The target is a SCAN box domain-containing protein from Rhipicephalus.

Target sequence: MSAEDATDYRKLKQTLLQRFRYSEEGYRVKFRDAKPENAETARQFAGRLLGYFEHWQELAKTAKTYEALRDKIVSEQFLRRCEEKLAIFLKERGCDDLDTLAKTADQYLEAQGIINLARGKEELYNLLWRVETDADGHESS

Starting minibinder sequence: SMTEEELLQRMFRIADRGANRVYLLAYVRGLSSDEIERALDDVADIVARTYLRVRARIRRAARRAAQ

Folding the sequences together gives this model.
């Protein structure tokens, strides 16, 4: 590797890492994973969280309405509860709203040979989780 | 026939897909901050190495054509 190539490797790698850190997904993870720092007051931490949240929504181009924000937040939670392969498929399809996301997820499950949505992996997961919560009754309240 | 700029734009698109997959897996599996950083570093490393390899081929072809 030439000296020019070694320099360009470092420059490109640093550019890519910075691009990742300051992307929509990068700010979403910053918002979700942030913890107070030792020298940080509560007011400072709240301001930092607000900043991460605002950058996330700005890069996502979320309209400034309750409905747009609701859709964004519910879609995020929906993807969190999907199986890994389904979540990757949905993200790569570029589904921009909750209704499209849910419809596309149903199509994916049907294409995987699942004739009845009650028999899908998502349905099985929900049934098993209900059994556990029913057995634990005291935690759900 | 692909220019270096066209190659770079393709590398950025591939890198973005790789990074978004890391962030999605972090969310779904609950990866630690250190695991996320290492995985992003791996994406950046392979993309940068691939860019330089293909760029070297483009530059060699250009030098031969200029003879």
């Amino acid at each position: 590797m030439s000296a020019e190539d070694a320099t360009d490797y470092r420059k490109l790698k640093q550019t890519l890492l910075q691009r990742f850190r300051y992307s929509e997904e990068g700010y979403r993870v910053k918002f979700r994973d942030a913890k107070p720092e030792n020298a940080e007051t509560a007011r400072q931490f709240a301001g930092r969280l607000l900043g991460y949240f605002e950058h996330w929504q700005e890069l996502a181009k979320t309209a400034k309405t309750y409905e747009a924000l609701r859709d964004k937040i519910v879609s995020e939670q929906f993807l969190r509860r999907c199986e890994e392969k389904l979540a990757i498929f949905l993200k790569e399809r570029g589904c921009d709203d909750l209704d499209t996301l849910a419809k596309t997820a149903d199509q994916y499950l049907e294409a995987q040979g699942i004739i009845n949505l009650a028999r899908g992996k998502e349905e099985l997961y929900n049934l098993l989780w209900r059994v556990e919560t029913d057995a634990d009754g005291h935690e759900s309240s | 026939s692909m220019t270096e700029e066209e190659l770079l734009q393709r590398m950025f698109r591939i890198a973005d897909r790789g990074a978004n997959r890391v962030y999605l897996l972090a969310y779904v599996r609950g990866l630690s901050s250190d695991e996320i950083e290492r995985a992003l570093d791996d994406v950046a490393d392979i993309v940068a190495r691939t860019y330089l390899r293909v760029r070297a081929r483009i530059r060699r072809a250009a030098r031969r054509a200029a003879q």

All structures and binding effects described here are computed, and none has been measured.

## Trial 1: Y23V

With Y23V in the binder's first helix, the design comes out far behind the starting sequence in the prediction. The tyrosine lies against target F20, E25, G26 and V29 and hydrogen-bonds to the F20 backbone. The valine variant cannot be placed reliably, probably because its short side chain cannot cover the ring's surface.

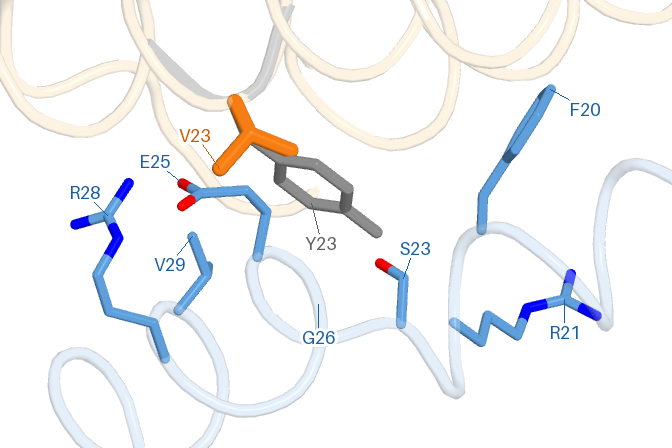
Y23V is overlaid on the earlier pose near target F20, E25, G26 and V29, with the old side chain gray, the new one orange and target residues blue. The close-ups each come from a single predicted structure, whose polar contacts are dashed; a bond that most other predictions lack is treated as absent in the text.

## Trial 2: R21F

The first-helix replacement R21F comes out far behind in the prediction. Binder R21 only grazes target I88 and E92, yet phenylalanine leaves the binding arrangement uncertain. Such light contacts do not explain so large a loss.

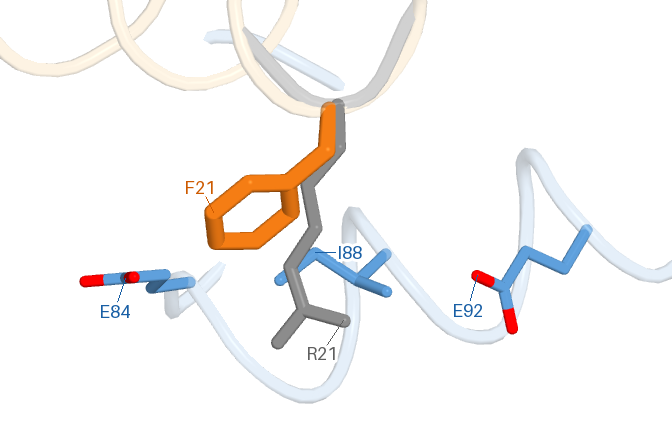
R21F is overlaid on the earlier pose beside target E84, I88 and E92.

## Trial 3: L24P and L40M

Together, L24P and L40M come out behind in the prediction. In the current lead, L24 rests against target A87, I88 and K91, while second-helix L40 meets target F20. No dependable complex emerges for the variant. Proline disrupts helical hydrogen bonding and is the natural suspect, but neither replacement is tested alone.

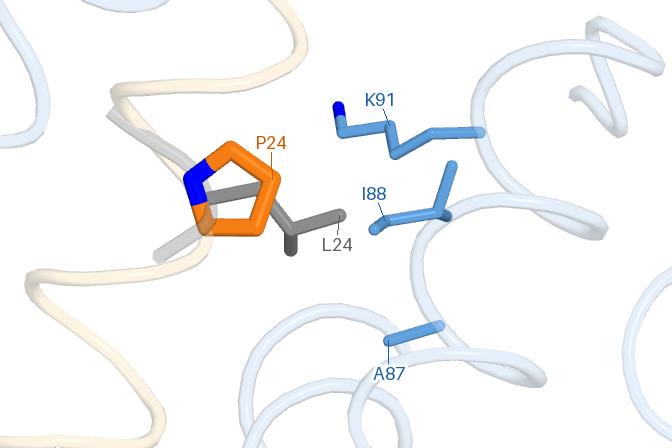
L24P is overlaid on the earlier pose near target A87, I88 and K91.

## Trial 4: Y27F and A44V

The prediction puts Y27F with A44V about level with the current lead. First-helix F27 retains contact with target R28, E76, L79 and R80 and adds K91, but loses tyrosine's hydrogen bond to the E76 backbone. Second-helix V44 keeps target L16 and L17 and also reaches K13 and F20. The hydroxyl looks dispensable, although the replacements could offset each other.

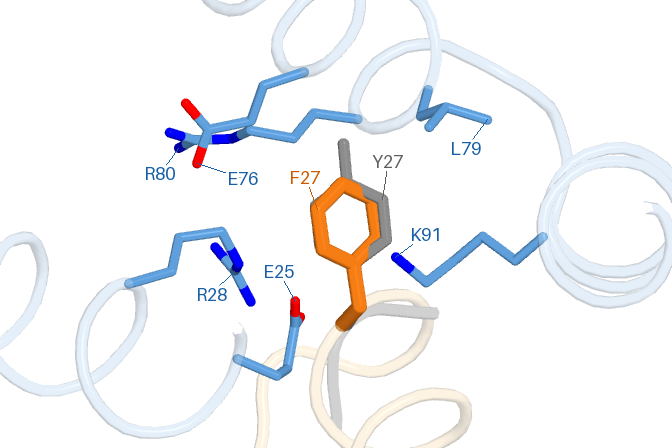
Y27F is shown near target R28, E76, L79, R80 and K91, with the old binder overlaid on the new pose.

## Trial 5: F12M and A15F

F12M and A15F, both in the first helix, come out far behind in the prediction. Binder F12 covers target L12, T15, L16 and R19, and binder A15 sits against target F20. The variant's placement is unresolved. Losing one ring may weaken packing, or adding another in alanine's small space may cause crowding.

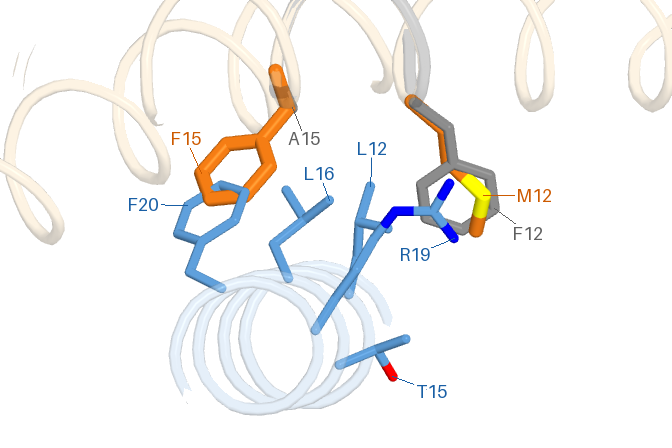
F12M and A15F are overlaid on the earlier pose beside target L12, L16, R19 and F20.

## Trial 6: Y23D

In the prediction, Y23D comes out far behind, and the model finds no trustworthy fit. Aspartate, like valine, is too short to reproduce the ring's contacts with target F20, G26 and V29. Its negative charge near target E25 may add a further penalty.

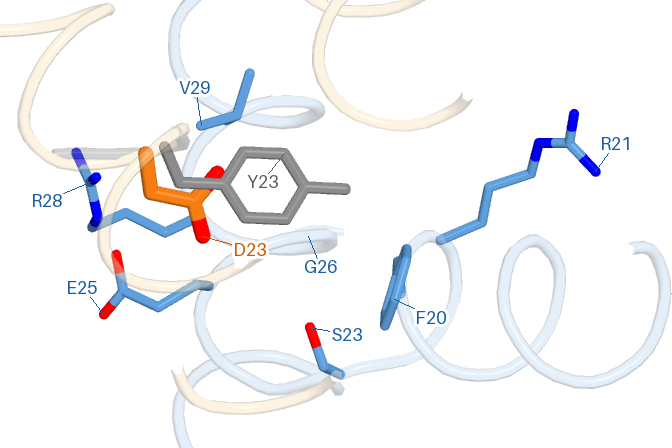
Y23D is overlaid on the earlier pose near target F20, E25, G26 and V29.

## Trial 7: Y23S and R59Y

Combining Y23S with R59Y gives a design that comes out far behind in the prediction. Serine removes the ring at binder position 23, while tyrosine removes the charge that pairs second-helix R59 with target E4. No reliable complex results. The earlier trials implicate the missing ring, though R59Y may contribute.

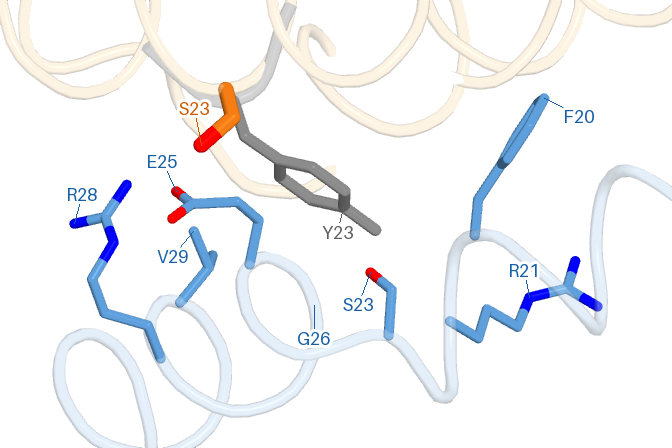
Y23S is overlaid on the earlier pose near target F20, E25, G26 and V29.

## Trial 8: D41E and Y51W

The second-helix pair D41E and Y51W comes out ahead in the prediction. Binder position 41 exchanges a salt bridge with target K13 for contact with target L17, and the larger W51 ring keeps tyrosine's contact with target L12. Elsewhere, binder R21 and D42 gain salt bridges to target E123 and K121, while binder R59 loses its bridge. Better nonpolar packing may help, but neither replacement can take sole credit. Both enter the current lead.

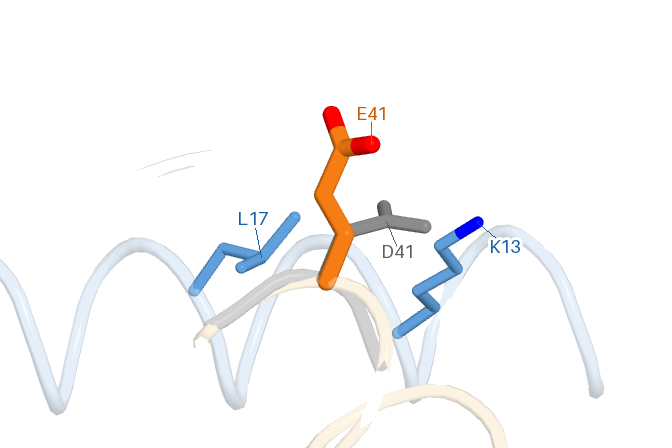
D41E is shown near target K13 and L17, with the old binder overlaid on the new pose.

## Trial 9: R21M and R49I

Against this new lead, R21M with R49I comes out behind in the prediction. Binder R21 now forms salt bridges with target E92 and E123, which methionine gives up for contact with target I88. Second-helix I49 still meets target Y9, as arginine does. Alongside R21F, this suggests that position 21 benefits from positive charge, although R49I could share the blame.

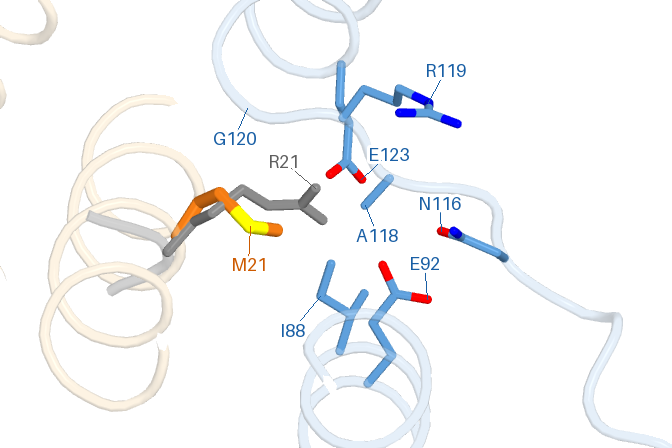
R21M is shown near target I88, E92 and E123.

## Trial 10: E37Y and L40F

E37Y and L40F, in the second helix, together come out behind in the prediction. Binder E37 forms a salt bridge with the target's R21, whereas tyrosine finds no lasting partner. Binder F40 keeps leucine's contact with target F20. The lost charge pair is a plausible cause, but the larger ring could also fit less well.

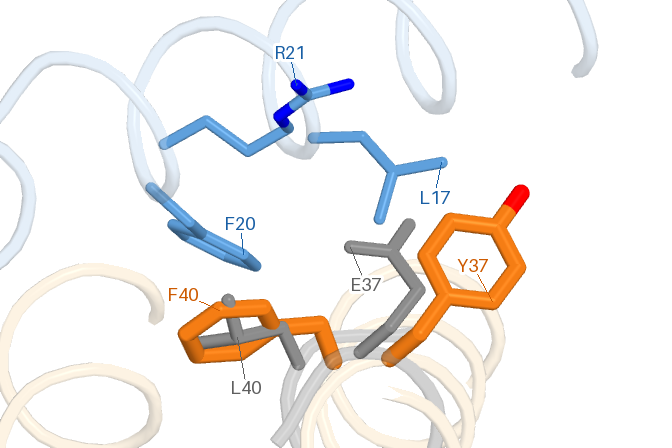
E37Y and L40F are shown beside target L17, F20 and R21.

## Trial 11: F12Y

F12Y comes out about even with the current lead in the prediction. The binder's ring still covers target L12, L16 and R19, and now touches T15 too. This site appears to tolerate a hydroxyl without rewarding it, so F12 stays.

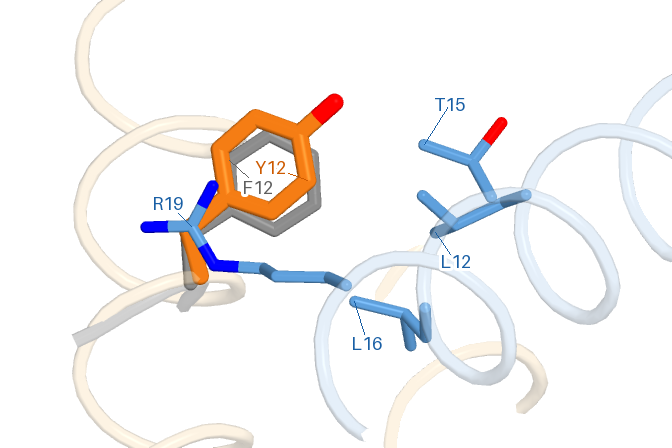
F12Y is shown against target L12, T15, L16 and R19.

## Trial 12: D42G and A48D

With D42G and A48D in the second helix, the design comes out far behind in the prediction. In the current lead, binder D42 pairs with target K121, and A48 nestles against target Y9 and L12. The variant has no credible placement. Glycine may loosen the helix as well as remove a salt bridge, while aspartate would push a charge into a nonpolar contact.

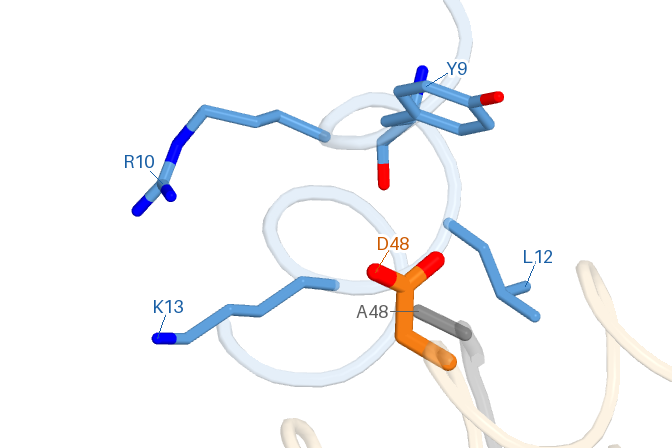
A48D is shown near target Y9, L12 and K13.

## Trial 13: F12V and L24Y

The prediction has F12V plus L24Y coming out behind. Binder V12 keeps only target R19, losing L12 and L16. Binder Y24 retains target I88 and K91 but loses A87. Since tyrosine is tolerated at position 12, the loss of a ring there is a reasonable explanation, though L24Y may matter too.

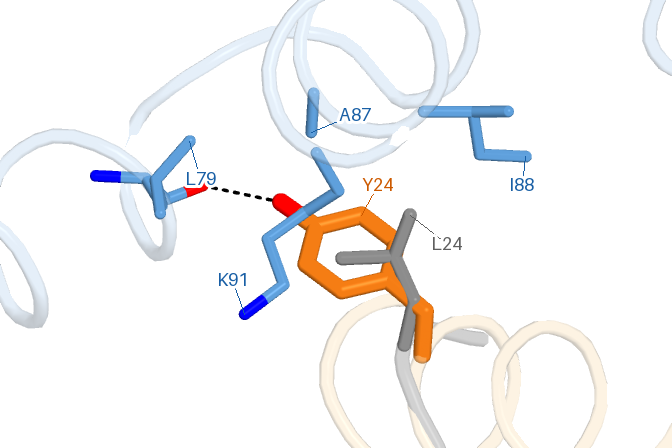
L24Y is shown near target A87, I88 and K91.

## Trial 14: M11A and I46M

M11A and I46M together come out far ahead in the prediction. First-helix M11 touches target L128 and V131, and second-helix I46 touches target L124 and Y125. Neither new side chain holds a persistent target contact. Binder R10 and I14 also lose contacts with this C-terminal stretch, although the backbone of binder V28 gains a hydrogen bond to target R130. Meanwhile, binder F12 and A15 gain target T15 and L16, respectively.

Releasing the C-terminal stretch may favor the main interface, but the contacts do not clearly account for the size of the gain. Both replacements are carried forward.

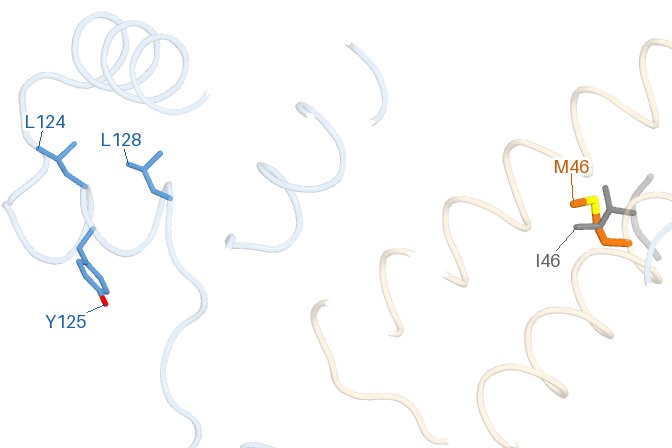
I46M is shown near target L124, Y125 and L128.

## Trial 15: Y27L

On its own, Y27L comes out far ahead in the prediction and joins the current lead. Binder Y27 touches target R28, E76 and R80, while leucine keeps both arginines and exchanges E76 for L79. Binder R21 also gains contact with target I88. A compact nonpolar side chain may fit L79 and the arginines' carbon chains better than a ring does, which is consistent with the earlier lack of gain when phenylalanine is present.

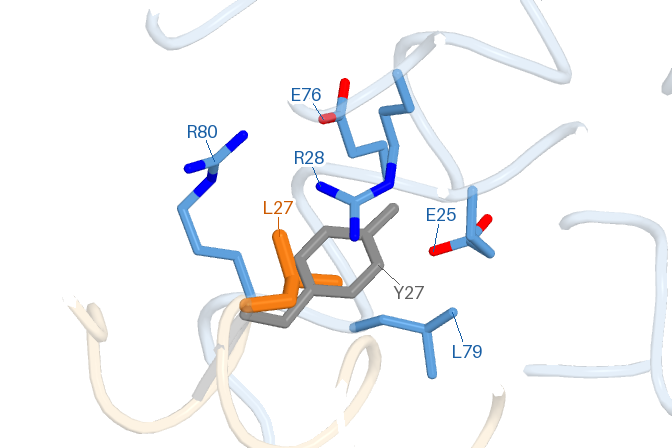
Y27L is shown among target R28, E76, L79 and R80.

## Trial 16: L8V and Y23F

The first-helix pair L8V and Y23F comes out roughly level in the prediction, so the current lead stays. Binder L8 only brushes target L12, and valine makes no consistent contact. Binder F23 remains against target E25, G26 and V29 but lacks the hydrogen bonds to target F20 and R28. Read with the valine, aspartate and serine variants, this suggests that the ring matters more than its hydroxyl.

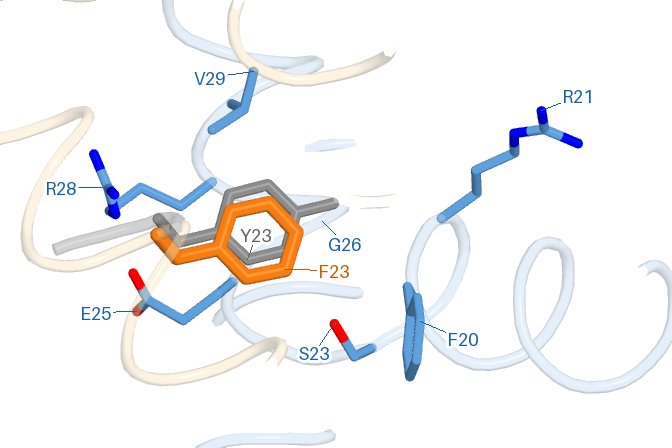
Y23F is shown near target F20, E25, G26, R28 and V29.

## What the predictions favor

The best design overall carries M11A, Y27L, D41E, I46M and Y51W. It comes out far ahead of the start in the prediction, with a confidently modelled interface.

Final sequence: SMTEEELLQRAFRIADRGANRVYLLALVRGLSSDEIERALEDVADMVARTWLRVRARIRRAARRAAQ

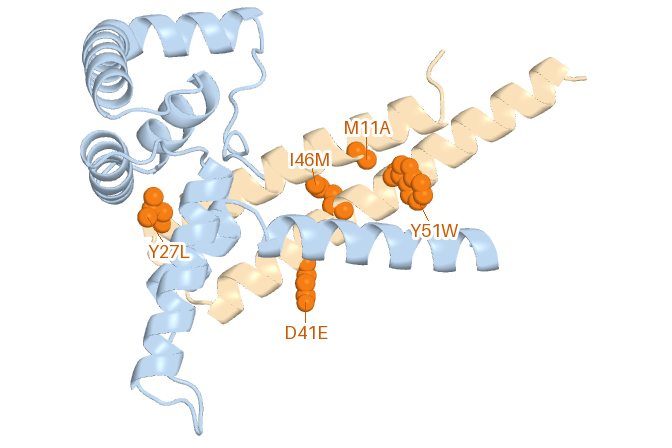
The final complex shows the target in pale blue, the binder in pale orange and the side chains that differ from the start as orange spheres.

The predictions favor nonpolar coverage of target Y9, L12, L16, L17 and F20. The binder supplies this through rings at positions 12 and 51, small residues at 15, 19, 44 and 48, and aliphatic side chains at 40, 43, 47 and 52, though several of these are never varied. Binder position 23 appears to need an aromatic ring against target E25, G26 and V29. Leucine is favored at 27, beside target L79, and is retained at 24, beside target A87 and I88.

Complementary charges border this core. Binder R21 pairs with target E92, and binder E37 with target R21. The untested binder residues D16, R29 and R55 pair with target R19, E84 and D5/D8, respectively.

The predictions argue against a small side chain at binder position 23 or phenylalanine at 21. Paired replacements also suggest avoiding proline or glycine within the helices, bulk at 15, charge at 48, and loss of the ring at 12 or the acid at 37. Extra contacts with the target's C-terminal stretch appear unnecessary.